The target is a SnoaL-like domain-containing protein from Capnocytophaga.

Target sequence: MANSVMWLGTEEKIFDKLPFEAKNWTVLDEYFYLSDYAGNSVADFDKLIALFSEDITMLSADGSQMKGKTAVISFFKQFFERNKTTKHLWETIKVAENTLETHWAVSEKRKDGTFFAFKGKDTAKLNSEGKICYLKVEFL

Starting binder sequence: MFDRRKVRRLARELRKAFRSYRRNPRQEKIGELLLIVMESKEELDNVKKVKMTLTRDSLTVTITNEDGDTVTFRYRA

Structure prediction before any mutation:
């Protein structure tokens, strides 16, 4: 799977020194891959939700907190309902034993045909089963 | 080696989209550029890595295939 992609805006230097220690496909890479397809496939949506632990805590970029799979399911249903197409570029590194960090950029084509572009950073903590039990989203 | 016809097509699309961004550098134009770059993963054969750097005055896109071949697209204001 070809995915080592970064969008830097004005700062190519930010990624010159990122370690590529998580070159193997991680659960966070699967998360970003599935997020581009899960709006059009029940099977991919189920796979996306299965990446999270039952006790997931997700912090959105605005500081709001979602706990449990029900809240995460609702979040992604709303995300996919507003967007016609999303495409991510991302690169994941391991920053601690059970902690992954992904720098990403996304193109969102809304259903009204307008485009939005964002870049950000996700920090994910994994439980002993390798599932995402904590996910913090930050815009950069 | 990437297919030269597909590379030339992508180069033209990127150039047009970058010029449009330069005339009106808005979020929507960044989204269009990014989409073109991401769709190249499906259009070009055996893409392993895509890197995009966009500044106010420049765009660089580097694409690497599974064999290690690299193509770079560079545009400057």
């Amino acid at each position: 799977m070809a995915n080592s992609v970064m969008w830097l805006g004005t700062e190519e230097k930010i990624f010159d020194k990122l370690p590529f220690e998580a070159k193997n496909w991680t659960v966070l890479d699967e998360y970003f891959y599935l997020s581009d397809y899960a709006g059009n496939s029940v099977a991919d949506f189920d796979k996306l939700i299965a990446l999270f632990s039952e006790d997931i805590t997700m912090l959105s970029a605005d500081g709001s907190q979602m706990k449990g799979k029900t809240a995460v399911i609702s979040f992604f249903k709303q995300f996919f309902e507003r967007n016609k197409t999303t495409k991510h570029l991302w690169e994941t590194i391991k920053v601690a034993e059970n902690t992954l960090e992904t720098h990403w950029a996304v193109s969102e084509k809304r259903k009204d045909g307008t485009f939005f572009a964002f870049k950000g950073k996700d920090t994910a903590k994994l439980n002993s089963e390798g599932k995402i039990c904590y996910l913090k989203v930050e815009f950069l | 080696m990437f297919d030269r016809r597909k590379v030339r097509r992508l180069a033209r699309e990127l150039r047009k989209a970058f010029r449009s961004y330069r005339r009106n550098p808005r979020q929507e134009k960044i989204g269009e550029l990014l989409l073109i770059v991401m769709e190249s993963k499906e259009e070009l054969d055996n893409v392993k890595k895509v890197k995009m750097t966009l500044t106010r005055d420049s765009l660089t896109v580097t694409i690497t295939n599974e064999d290690g071949d690299t193509v770079t697209f560079r545009y400057r204001a």

All structures and binding effects described here are computed predictions, not measurements.

## Variant 1: positions 28 and 51

The binder receives E to D at position 28, in helix 2, and K to E at position 51, in strand 1. The starting design, the first baseline, has no reliable placement on the target, so neither residue has known partners. Applied to this baseline, the pair is predicted to be roughly binding-neutral and is not kept. D28 rests on target F115 and E51 grazes target F15, with no evident benefit.

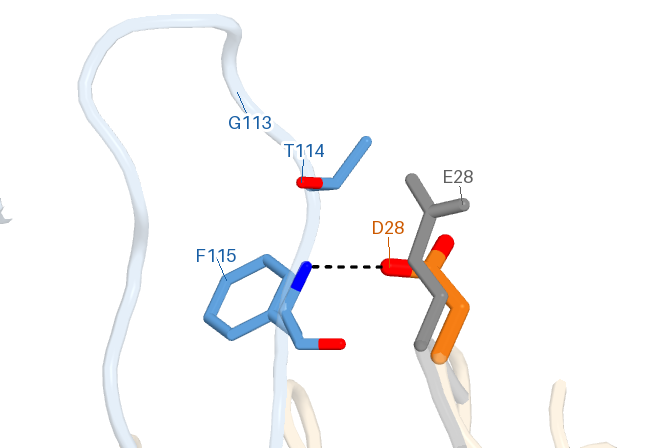
E to D at position 28 near target G113, T114 and F115, with the old side chain gray, the new one orange and target residues blue. Dashes in these pictures mark polar contacts in a single prediction; the text follows the consensus of the predictions, so the two can differ.

## Variant 2: positions 31 and 51

G to V at position 31, in helix 2, accompanies K to R at position 51, again with no established contacts. Introduced into the baseline, they produce a predicted loss in binding and are dropped. The placement remains uncertain, so contacts offer no explanation.

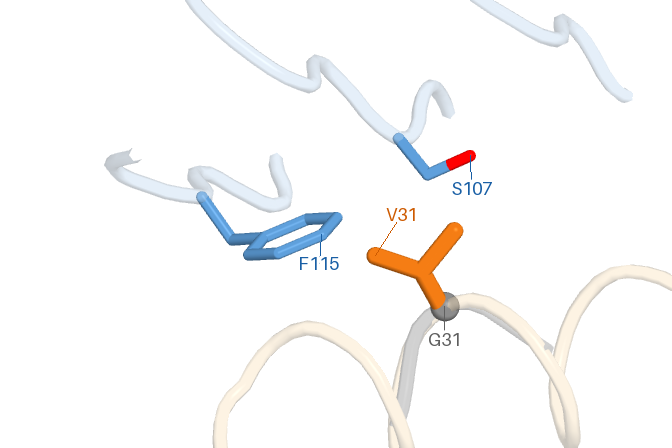
G to V at position 31 near target S107 and F115, with the old binder overlaid on the new pose.

## Variant 3: positions 38 and 49

M to I at position 38, in helix 2, joins K to R at position 49, in strand 1. Neither old residue has a defined partner. Relative to the baseline, the predicted interaction is far stronger, and this variant becomes the baseline. I38 lies against target K87, H88 and L89, while R49 forms a salt bridge with target E91. A compact hydrophobic contact and a charge pair may together fix the binder in place.

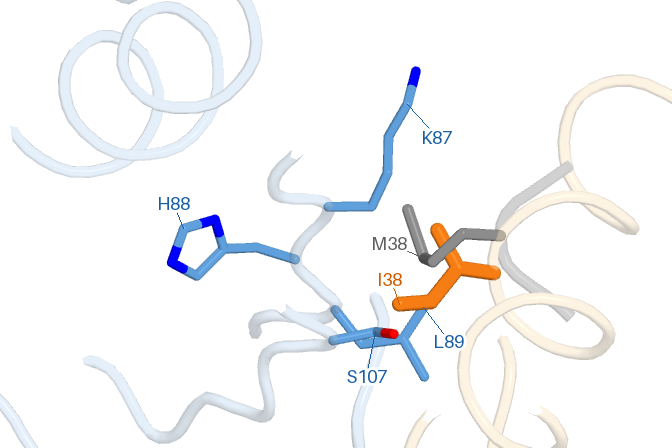
M to I at position 38 with target K87, H88, L89 and S107.

## Variant 4: positions 35 and 50

L to W at position 35 replaces a helix 2 residue touching target K87 and F115, and V to I at position 50 replaces a strand 1 residue touching target L89. Per the model, the pair enhances recognition of the target, and both are carried forward. W35 keeps the old contacts and adds target T85, T86, S107 and K109. I50 stays on L89, and binder E39 now meets K87. The broad indole ring plausibly covers surface that leucine cannot reach, though I50 may also contribute.

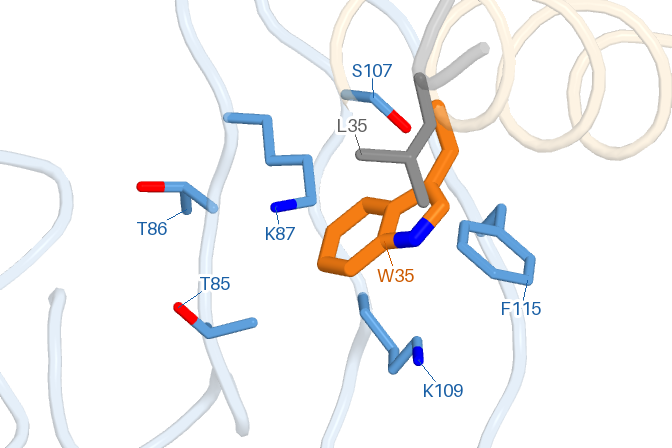
L to W at position 35 with target T85, T86, K87, S107, K109 and F115.

## Variant 5: positions 34 and 51

L to F at position 34, in helix 2, comes with K to T at position 51. L34 sits on target A105, V106 and S107, and K51 touches target E11. Predicted affinity is greatly reduced, and the baseline stands. F34 additionally reaches target M6 and L89, T51 has no lasting partner, and binder E42 pairs with target K87 as the binder moves. The ring may be too bulky for the original fit, despite its extra contacts.

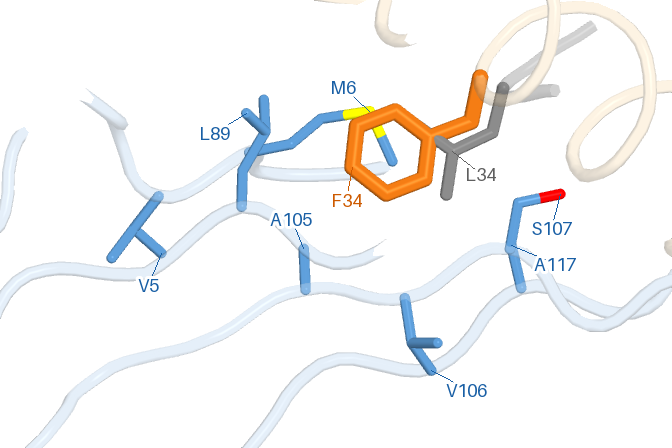
L to F at position 34 with target M6, L89, A105, V106 and S107.

## Variant 6: positions 27 and 70

Q to N at position 27, in helix 2, is paired with T to V at position 70, in strand 3. Q27 touches target F116 and A117 and hydrogen-bonds to the A117 backbone, while T70 has no regular partner. These substitutions are expected to strengthen the complex, and they enter the baseline. N27 retains A117 and the hydrogen bond, V70 stays clear of the target, and a change in pose brings binder R49 against target G9. The shorter amide may seat the helix better, or valine may stabilize the binder's strand.

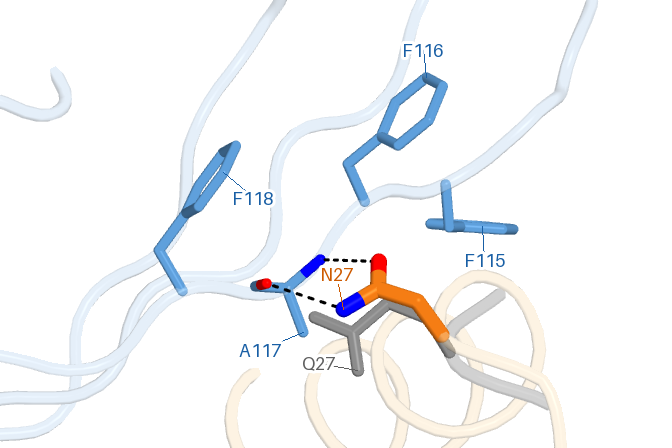
Q to N at position 27 with target F115, F116, A117 and F118.

## Variant 7: positions 34 and 37

L to Y at position 34 alters the residue on target A105, V106 and S107, and V to I at position 37 alters a helix 2 residue brushing target L89. Applied to the baseline, the pair is predicted to disfavor binding and is discarded. Y34 trades V106 for target M6 and A117, I37 loses its contact, and binder R49 loses its salt bridge with target E91. Added bulk may disturb this face of the helix.

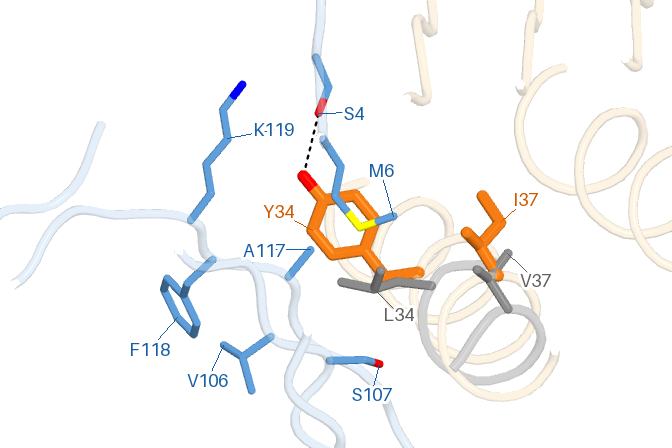
L to Y at position 34 and V to I at position 37, near target M6, V106, S107 and A117.

## Variant 8: positions 35 and 47

W to E at position 35 replaces the ring spanning target T85 to K87, S107, K109 and F115. V to R at position 47 changes a loop residue with no stable contact. Together they produce a large predicted loss in binding and are not kept. E35 retains only K87 and F115, R47 touches target M1, and binder L34, E39 and R49 each lose a contact as the pose moves. A charged side chain is probably a poor substitute for the broad ring.

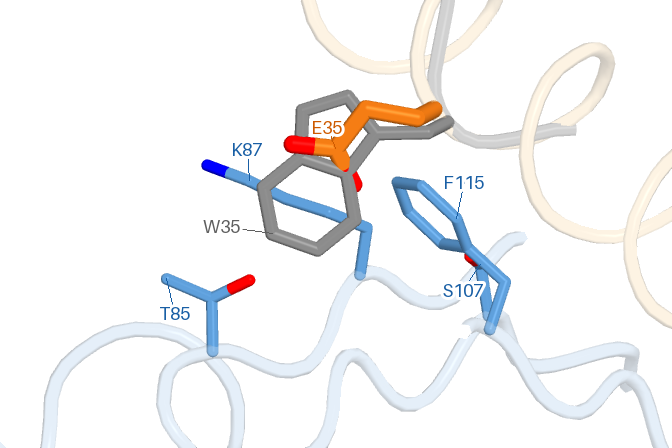
W to E at position 35 with target T85, K87, S107 and F115, the old binder overlaid on the new pose.

## Variant 9: positions 30 and 34

I to V at position 30 shortens a helix 2 residue on target A117, and L to F at position 34 enlarges the one on target A105 to S107. Relative to the baseline, the predicted interaction is weaker, so both are dropped. V30 keeps A117, F34 adds target L8 and L89, and binder E42 pairs with target K87. The binder moves, as in variant 5, again suggesting that the ring displaces it.

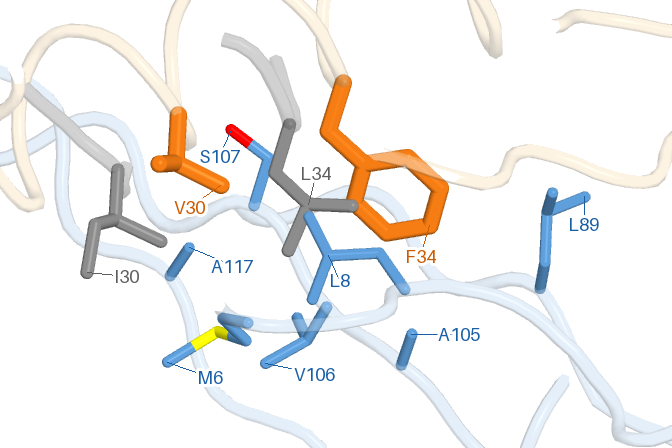
L to F at position 34 and I to V at position 30, with target L8, L89, A105, V106, S107 and A117.

## Variant 10: positions 49 and 54

R to M at position 49 and L to E at position 54 both fall in strand 1. R49 touches target G9 and pairs with target E91, while L54 shares a backbone hydrogen bond with target V5. Per the model, the substitutions impair recognition, and the baseline stays. The binder repositions, and neither new residue holds a contact. Methionine cannot form the salt bridge, which may loosen the strand, though E54 could share responsibility.

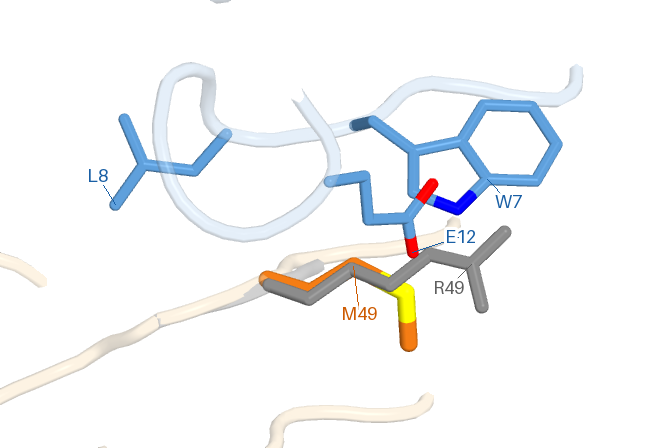
R to M at position 49 near target W7, L8 and E12, with the old binder overlaid on the new pose.

## Variant 11: positions 27 and 54

N to Q at position 27 lengthens the amide bonded to the backbone of target A117. L to I at position 54 changes the residue bonded to target V5. Predicted affinity is reduced, and neither is retained. Q27 preserves both interactions with A117, and binder L34 gains target M6, but I54 merely skims target S4. The lost backbone bond is a plausible cause, as is the longer amide.

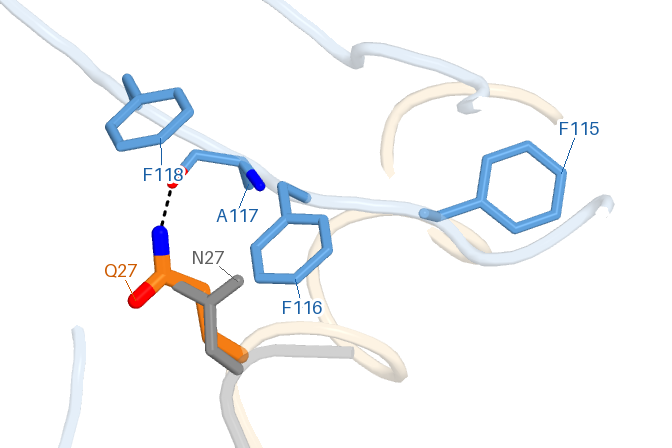
N to Q at position 27 with target F115, F116, A117 and F118.

## Variant 12: positions 34 and 47

L to N at position 34 puts a polar group in place of the residue on target A105 to S107, while V to K at position 47 charges the unengaged loop residue. The pair is expected to weaken the complex greatly and is discarded. N34 only grazes target S107 and A117, and K47 meets target F20. In the altered pose, binder R49 loses target G9 and E91. Position 34 appears to need hydrophobic character as well as a suitable size.

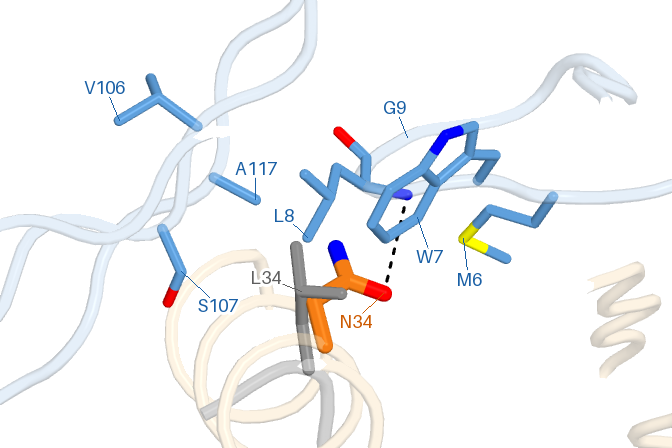
L to N at position 34 near target M6, V106, S107 and A117.

## Variant 13: positions 47 and 53

V to R at position 47 accompanies T to Y at position 53, in strand 1. V47 has no steady partner, and T53 lightly touches target V5 and M6. Applied to the baseline, they are predicted to disfavor binding and are dropped. R47 contacts target W25 and pairs with target E30, while Y53 lies on target W7. The binder moves, gaining other contacts but parting L34 from target V106 and R49 from target G9. The new interactions may come at the expense of the central fit.

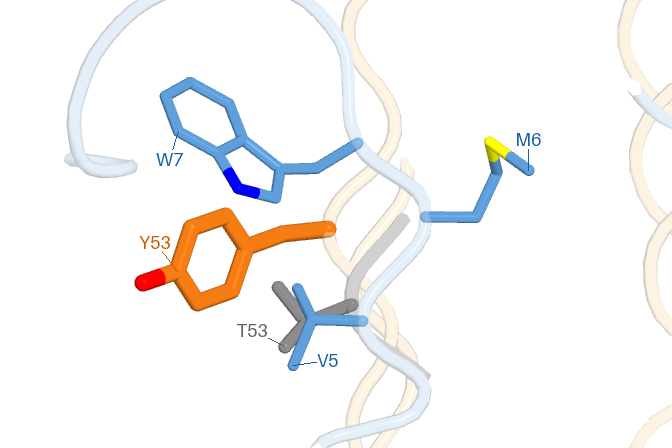
T to Y at position 53 with target V5, M6 and W7.

## Variant 14: positions 35 and 66

W to D at position 35 replaces the wide contact around target K87 and F115. E to N at position 66 neutralizes a loop residue that pairs with target K13 but lies near the like-charged target E12. The result is a predicted loss in binding, and the baseline is retained. The pose changes, N66 has no lasting contact, and D35 touches only K87 and F115. Binder D35 and E39 both form salt bridges with K87, apparently too little to offset what is lost.

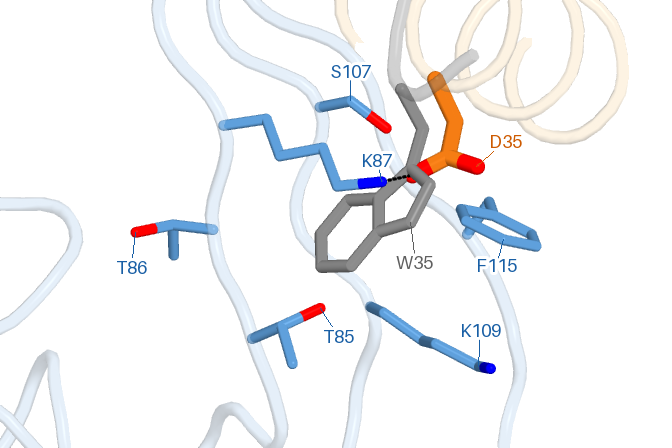
W to D at position 35 with target T85, T86, K87, S107, K109 and F115.

## Variant 15: positions 31 and 34

G to D at position 31 is combined with L to F at position 34. The G31 backbone hydrogen-bonds to target S107, and L34 rests on target A105 to S107. Relative to the baseline, the predicted interaction is far weaker, and both are rejected. No reliable placement emerges. Glycine may permit a close approach that aspartate, like valine earlier, obstructs, although F34 could also be responsible.

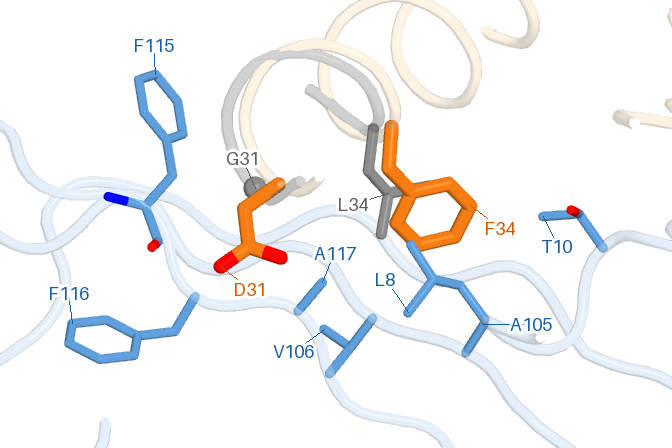
L to F at position 34 and G to D at position 31, near target A105, V106, F115 and A117.

## Variant 16: positions 30 and 42

I to N at position 30 and E to R at position 42 both lie in helix 2. I30 rests on target A117, and E42 brushes target Y37. Per the model, the pair impairs recognition, so the baseline holds. N30 scarcely reaches A117, and R42 has no stable partner. The repositioned binder gains backbone bonds to target N3 and W7 and a salt bridge to target K87, but loses contacts with target T86 and G9. A polar amide probably suits the A117 methyl group less well than isoleucine does.

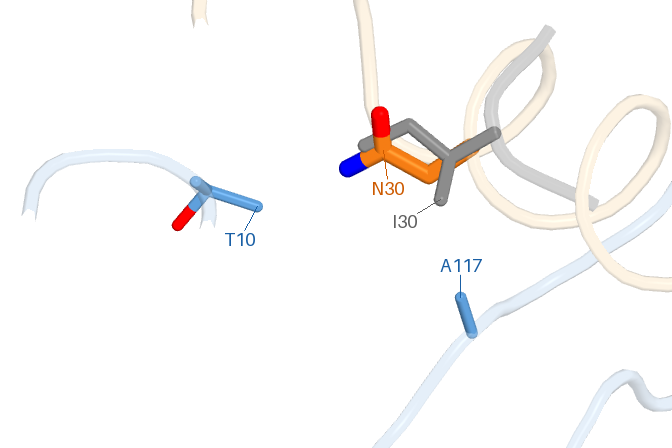
I to N at position 30 with target T10 and A117, the old binder overlaid on the new pose.

## Variant 17: positions 27 and 35

N to M at position 27 replaces the amide bonded to target A117, and W to L at position 35 replaces the ring spread around target K87 and F115. Predicted affinity is reduced, and neither is kept. M27 touches target F116 and A117 without a hydrogen bond, and L35 reaches only K87 and F115. Binder E39 and R49 also lose target K87 and G9, respectively. Hydrophobicity alone seems insufficient at one or both positions.

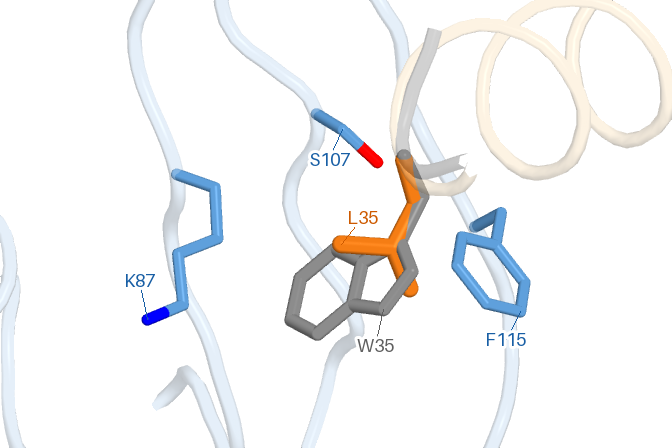
W to L at position 35 with target K87, S107 and F115.

## What the target wants

The best design is variant 6, which also carries the substitutions of variants 3 and 4. It has a confidently modelled interface and is predicted to bind far better than the start.

Final binder sequence: MFDRRKVRRLARELRKAFRSYRRNPRNEKIGELLWIVIESKEELDNVKRIKMTLTRDSLTVTITNEDGDVVTFRYRA

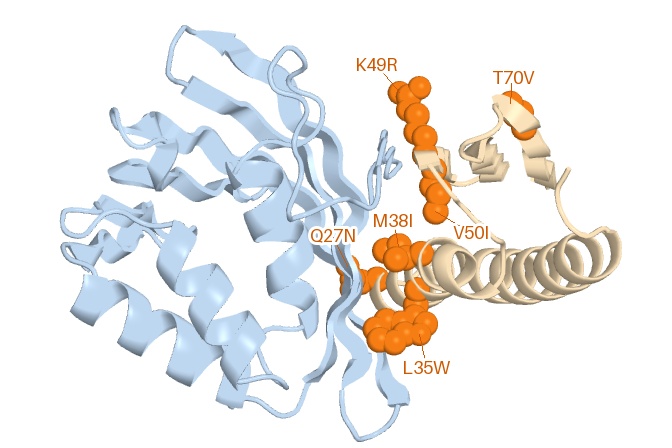
The final complex, with the target pale blue, the binder pale orange and side chains that differ from the start as orange spheres.

Substitutions were made in pairs, so individual preferences are inferences. The predictions favor an interface carried by binder helix 2 lying across the target's strands. They favor a short amide at position 27 to bond with the backbone of target A117, a hydrophobic residue at 30 against that same alanine, and glycine at 31 beside target S107. Leucine at 34 suits target A105 to S107, a broad tryptophan at 35 spans target T85 to K87, S107, K109 and F115, and isoleucine at 38 fits target K87 to L89.

In binder strand 1, the predictions favor arginine at 49 for target E91, a branched hydrophobic residue at 50 for target L89, and leucine at 54, with its backbone bonded to target V5. They disfavor aromatic or polar residues at 34, smaller or acidic residues at 35, added side chains at 31, a polar residue at 30 and positive charge at 47. Extra contacts that accompany a displaced helix generally bring no predicted gain.